Designing a minibinder against a Thermomonas DUF3304 protein

The target is a DUF3304 domain-containing protein from Thermomonas: MKPLRTAATLLASTLLCACQTPMSNERNFGPYPGAPNIDRRYTGTVADWPLFFIRHHFSTQCFDTQYCRVKYGSVPAEDRKPTGSIESVGRHYPAILTQAKRIGIDNFAGPVVIDWNSKDGTALHAEIDFDKLFKDRLVPIPPTVKREDIPELINISEPTIVVEVVDRTVNVYTSTHIPMKEEQIPGNRYSDFNDDLVRVFTRTY

The starting design is a 77-residue minibinder: MLTEEELKKDLKELIEIGDFELADFVFKRLFSYGDFSNPKKSYKEILIKELGVSEEDYEAFKNYLKENGSKYAFYLN

Predicted starting complex, target first:
């Protein structure tokens, strides 16, 4: 469907045309849990591999719940009316998971507390400790993305952490914008990135 | 690899001709650049005032992204 309206037809002849963090050559950190990266810009390149994050975005979505309240830090998200199924949102899934973000949250704003009623009305409660879940502070990378797939001089974004509730199941994903050397959709020169979800937690209650 | 300035030029042109599917890809691709992903102004100001996209074309692009489930539609609210 989409990219066969080719970048080459419209813009292949044009390519084109920061303010950046201090260059990574000033860093002297190896990969280890809890690395002191607080003073660092969280925009890093492959020269900084593995990548740590000190800030994130947060998004949440509930499906198949009669009531759903997700609190992270001081701000809750609450669905007081029944929510629909994943199937009911069709092609908007999974993109809907990242469309209602809180941005620029310093790691971490306490536990995520979830109080909900499942599809059949069962009252459920969960707490998820991001300090423990992300104890090493490493940006989760999709397993299909290798370091050599990423261009050397382009910064990699901070992750969005997504809490998804589906009936009795809680999932946590991350999505990170990762530049890629190659087109991910053949013929679309603008498709040289990956922002796939990585599931880092799942539990059915 | 396309530069940030090349991508911005392409974004404007694609929005103006109404190729919002490809414009969405260009918009997402710009997030590889730190000043675009961490702007000092709203994306509305960037598109309209810096890139010169008309308000009419901006609203059409925004509505397309929302209606078609773009992962980055949030940034145009």
């Amino acid at each position: 469907m989409k990219p066969l309206r080719t970048a080459a037809t419209l813009l292949a002849s044009t390519l084109l045309c920061a303010c950046q963090t201090p260059m990574s050559n000033e860093r002297n950190f190896g990969p280890y849990p809890g690395a002191p990266n607080i003073d660092r810009r969280y925009t890093g390149t492959v020269a900084d591999w593995p990548l740590f994050f000190i800030r994130h975005h947060f998004s949440t979505q509930c499906f198949d719940t009669q009531y759903c309240r997700v609190k992270y830090g001081s701000v809750p998200a609450e669905d007081r009316k029944p929510t629909g199924s994943i199937e009911s949102v069709g092609r908007h899934y999974p993109a809907i998971l990242t469309q209602a973000k809180r941005i620029g949250i310093d790691n971490f704003a306490g536990p995520v507390v979830i109080d909900w009623n499942s599809k059949d009305g069962t009252a459920l409660h969960a707490e998820i400790d991001f300090d423990k879940l992300f104890k090493d502070r490493l940006v989760p990378i999709p397993p299909t993305v290798k370091r050599e797939d990423i261009p050397e001089l382009i910064n990699i974004s901070e992750p969005t952490i997504v809490v998804e509730v589906v009936d009795r199941t809680v999932n946590v994903y991350t999505s990170t914008h990762i530049p890629m050397k190659e087109e991910q959709i053949p013929g679309n020169r603008y498709s040289d990135f990956n922002d796939d979800l990585v599931r880092v937690f799942t539990r059915t209650y | 690899m396309l530069t940030e300035e090349e991508l911005k030029k392409d974004l404007k042109e694609l929005i103006e001709i109404g190729d919002f599917e490809l414009a969405d890809f260009v918009f997402k691709r710009l997030f590889s650049y730190g000043d675009f992903s961490n702007p000092k102004k709203s994306y509305k100001e960037i598109l309209i005032k810096e890139l010169g996209v008309s308000e009419e074309d901006y609203e059409a692009f925004k509505n397309y992204l929302k209606e078609n489930g773009s992962k980055y539609a949030f940034y145009l609210n």

At the site, the binder's N-terminus and first two helices gather around target R189, Y190, D192 and F193, and the end of helix 2 meets target H177. The binder's C-terminal loop runs past target H92, Q99, K101 and D195. All structures and outcomes here are computed predictions about the interface, not measurements. Each variant mutates the running best, initially the starting design.

R29F replaces a helix 2 arginine that forms a salt bridge with target D192. For this variant, predicted binding deteriorates sharply. No reliable pose emerges, plausibly because phenylalanine leaves the target's carboxylate without a charged partner.

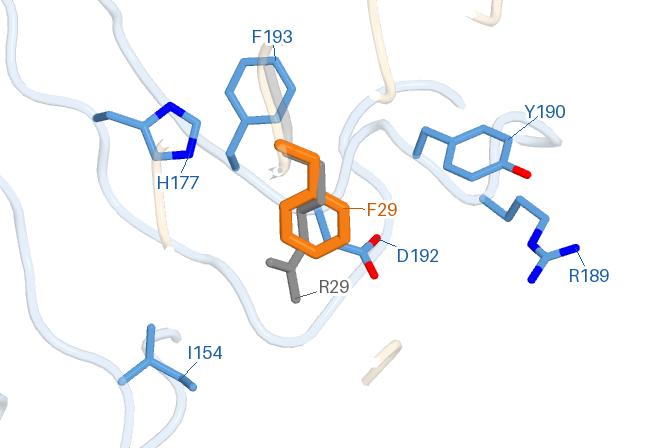
R29F near target Y190, D192 and F193, with the old side chain gray, the new one orange and target residues blue. Throughout, dashed lines are the polar contacts of just the one model drawn; only those that persist from model to model count as bonds in the text.

F25N removes a helix 2 ring that rests against target I185, Y190, S191 and F193. This form is predicted to perform worse than the running best. Its placement is uncertain, and a small polar amide probably cannot cover this largely hydrophobic patch.

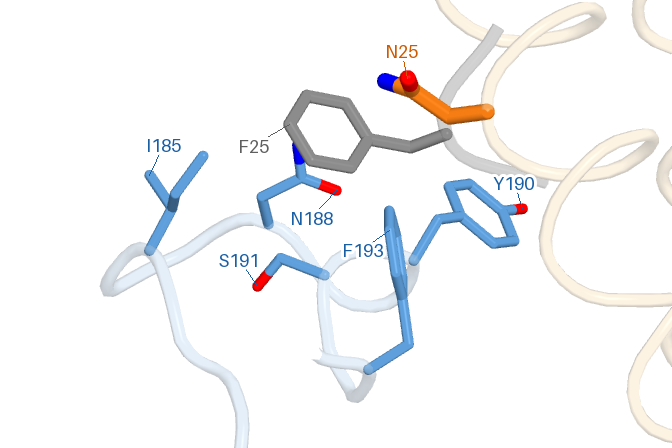
F25N beside target I185, Y190, S191 and F193.

G69Y adds a side chain in the C-terminal loop, where glycine's backbone hydrogen-bonds to target H92. Carrying it, the binder is improved in predicted binding and becomes the running best. The pose shifts, and Y69 lies against target H92, A95, I96 and Q99, while binder K71 trades some contacts for a hydrogen bond to target S175. The ring likely helps by covering surface that glycine cannot reach.

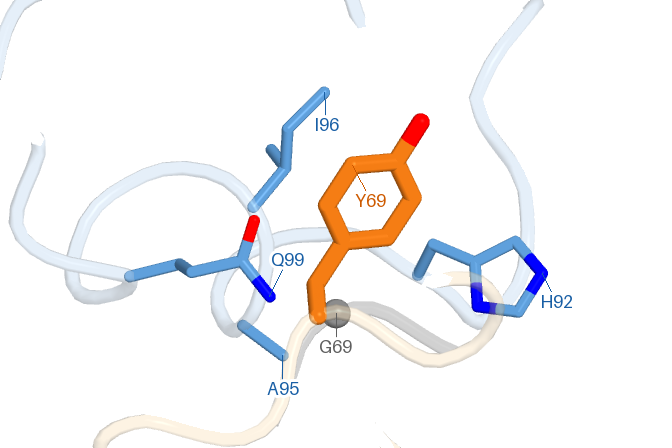
G69Y with target H92, A95, I96 and Q99, the old binder laid onto the new pose.

F25W enlarges the ring that sits on target I185, Y190, S191 and F193. Binding is predicted to improve, and the mutation is carried forward. W25 keeps those neighbours and reaches target N188, while binder R29 gains contact with target F193, and binder F31 and S32 add contacts with target H177. The broader indole may seat helix 2 more snugly.

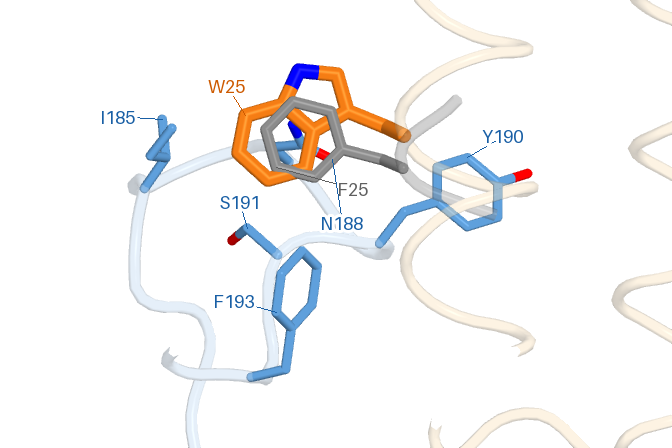
F25W among target I185, N188, Y190, S191 and F193.

G34P alters a loop glycine just after helix 2 that only grazes target R41 and Y42. This form is expected to perform far worse than the running best. P34 meets target L153 in a different pose. Proline restricts the backbone and may forbid a turn that glycine allows.

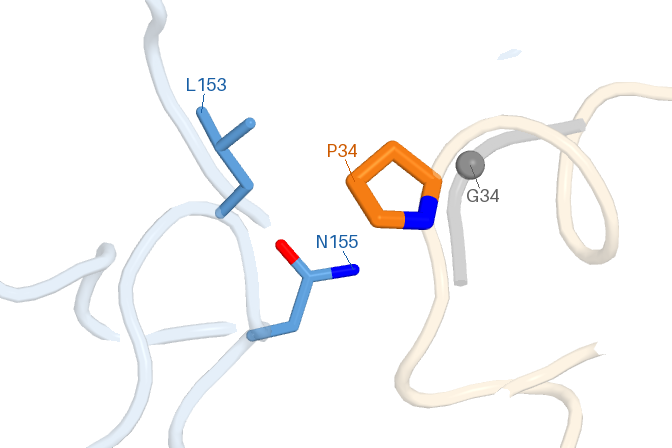
G34P near target L153 and N155, the old binder laid onto the new pose.

W25F/Y69F restores phenylalanine at the patch around target Y190 and takes the hydroxyl off the ring touching target H92, I96 and Q99. With both mutations, the binder is impaired in predicted binding. F69 keeps the tyrosine's partners, but F25 falls short of target N188, and binder S32 loses its backbone hydrogen bond to target H177. Undoing the earlier gain at position 25 could suffice to explain this, so the hydroxyl's value remains unknown.

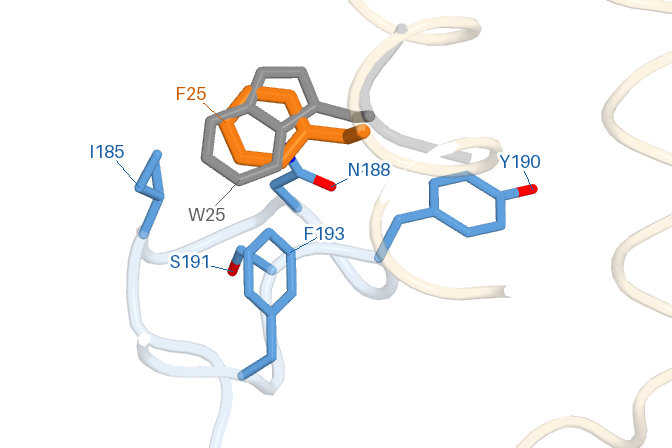
W25F beside target I185, N188, Y190 and F193.

L2D/Y72R changes an N-terminal leucine lying against target R189 and Y190, and a C-terminal loop tyrosine that hydrogen-bonds to target H177 and D195. Modelled binding deteriorates greatly, and the binder cannot be placed with confidence. Each new charge has an opposite charge nearby on the target, yet that apparently does not replace the original fit. Either mutation could be responsible.

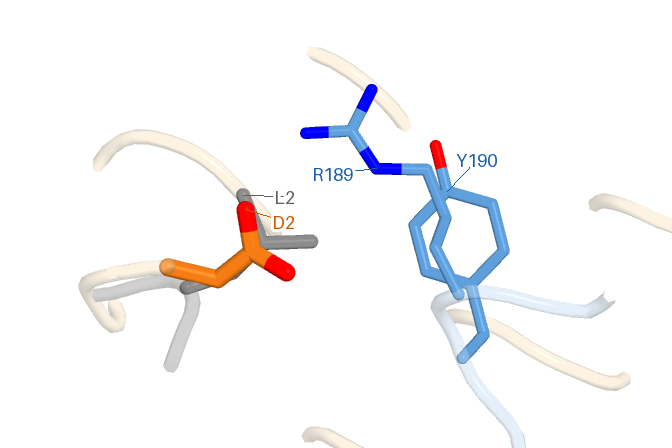
L2D by target R189 and Y190, the variant laid onto the earlier design's pose.

F31L/Y69L puts leucine in place of two rings, one in helix 2 against target H177, the other against target H92, I96 and Q99. This form is predicted to perform far worse than the running best. L31 merely brushes target S157, L69 retains only target H92, and binder S32 loses contacts too. Leucine probably offers too little flat surface at one or both positions.

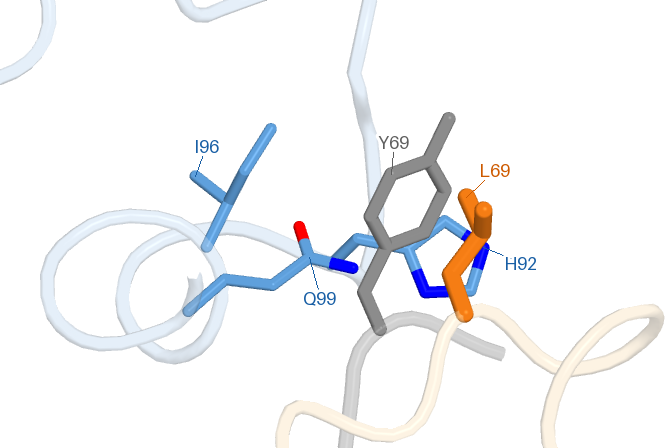
Y69L with target H92, I96 and Q99.

L22G strips away a helix 2 side chain that touches target Y190. The binder is about unchanged in predicted binding, and the running best keeps leucine. G22 makes no lasting target contact, which suggests this position is dispensable while other binder residues surround target Y190.

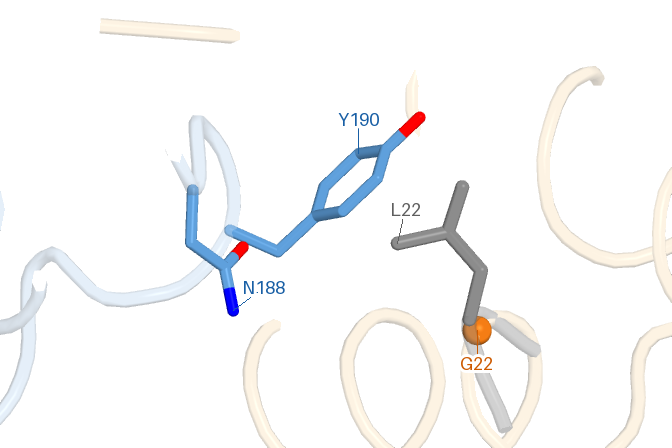
L22G near target N188 and Y190.

Y72F deletes the hydroxyl that hydrogen-bonds to target H177 and D195. For this variant, binding is expected to deteriorate. F72 finds no stable partner, and binder Y69 slips off target I96 and Q99. The hydroxyl seems to anchor the loop in a way the ring alone cannot.

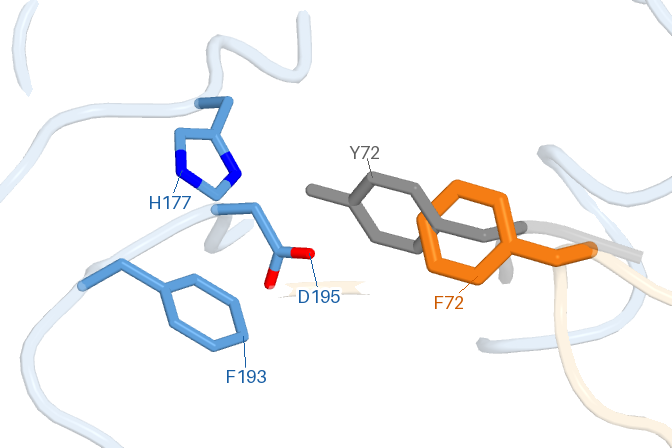
Y72F beside target H177, F193 and D195.

V26S makes another helix 2 contact with target Y190 smaller and polar. This form is predicted to perform roughly on a par with the running best and is not kept. S26 still touches that tyrosine, and binder L14 joins it, perhaps making up for the lost bulk.

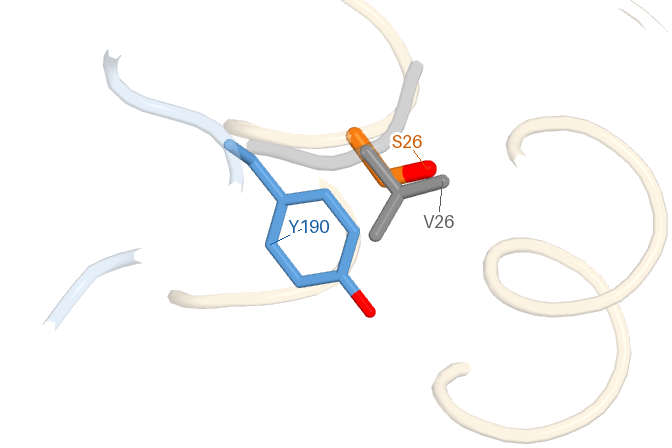
V26S next to target Y190.

D10L replaces a helix 1 aspartate that hydrogen-bonds to target Y190. Carrying it, the binder is severely impaired in predicted binding, with no dependable pose. Leucine cannot accept a hydrogen bond, so the carboxylate likely supplies a polar anchor among the hydrophobic residues around that tyrosine.

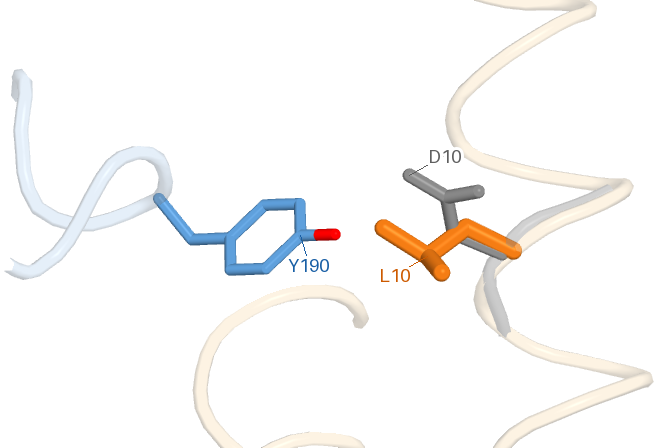
D10L by target Y190, the variant laid onto the earlier design's pose.

S32H enlarges a serine at the end of helix 2 that touches target P179 and hydrogen-bonds to target H177 through both backbone and side chain. Predicted binding deteriorates. H32 still leans on target H177 but bonds to target Y42 and S157 instead, while binder M1, R29 and F31 lose contacts. The imidazole may be too bulky for the serine's niche.

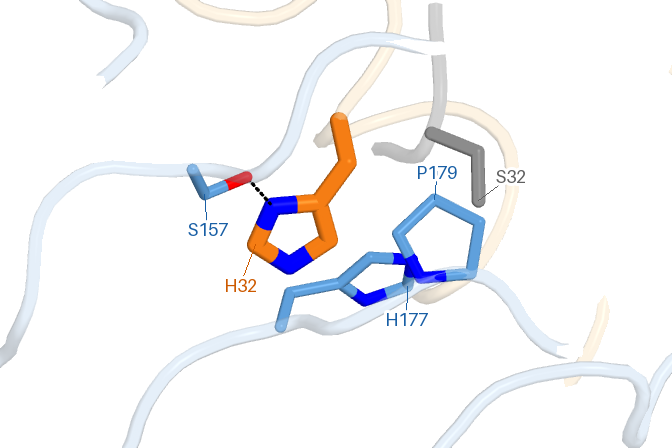
S32H among target S157, H177 and P179.

Y72R/F74L changes the tyrosine bonded to target H177 and D195, along with a loop phenylalanine resting on target K101 and I103. This form is expected to perform far worse than the running best, and its pose is unresolved. Both variants containing Y72R fare badly, and Y72F also points to the tyrosine's importance, but arginine is never tested alone and F74L may contribute.

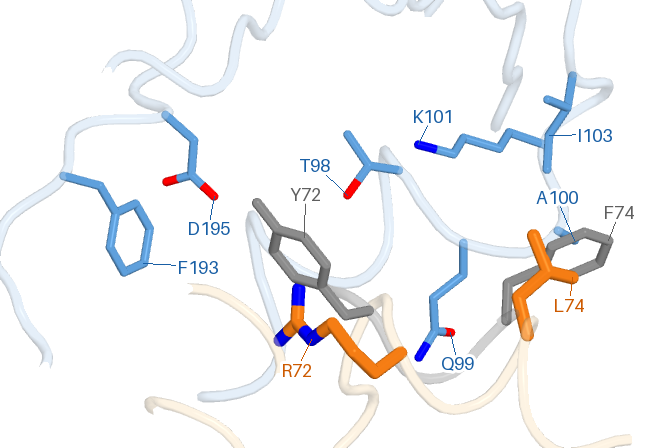
Y72R/F74L near target Q99, K101, I103, F193 and D195.

N38R/Y75F changes a loop asparagine touching target R41 and a C-terminal loop tyrosine that hydrogen-bonds to target K101. Carrying both, the binder is greatly improved in predicted binding and becomes the running best. R38 lies along target R41 and R55 and forms a salt bridge with target E158, which may offset the like charge of target R55. F75 gives up the hydrogen bond and settles against target H57 and I103. Binder F31, S32 and S37 also gain hydrogen bonds to target N155. The new ion pair, ring packing and hydrogen bonds could all help, and neither mutation can be credited alone.

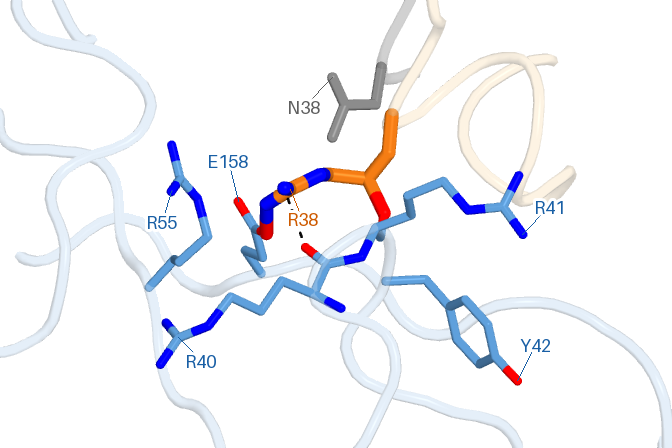
N38R among target R40, R41, Y42, R55 and E158.

The best design overall carries F25W/N38R/G69Y/Y75F, has a confidently modelled interface, and is predicted to bind far better than the start: MLTEEELKKDLKELIEIGDFELADWVFKRLFSYGDFSRPKKSYKEILIKELGVSEEDYEAFKNYLKENYSKYAFFLN

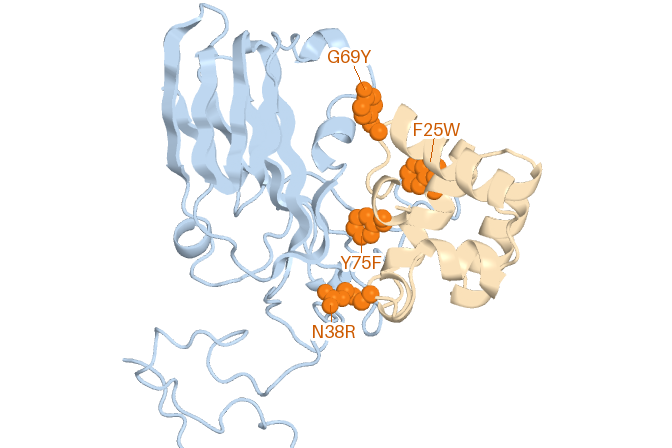
The final complex, with the target pale blue, the binder pale orange and the side chains that differ from the start as orange spheres.

The predictions favor a binder that surrounds target Y190 and its neighbours with both packing and polar anchors. That means a hydrogen-bond acceptor at binder position 10, a large aromatic at 25, preferably tryptophan, and arginine at 29 facing target D192. Binder positions 22 and 26 each tolerate a smaller residue. Near target H177, the predictions favor a small hydrogen-bonding serine at binder position 32 and tyrosine at 72, although that tyrosine's hydrogen bonds are not evident in the final complex.

Elsewhere on the binder, they favor tyrosine at 69 against target H92 and I96 and, as a pair, arginine at 38 reaching target E158 with phenylalanine at 75 on target H57 and I103. They argue against trading the binder's charges at 10 and 29 for hydrophobic groups, making 25 small and polar, crowding 32 or stiffening the loop with proline at 34. Leucine at 2 and the rings at 31 and 74 are prudent to keep, though the evidence for them comes only from paired mutations.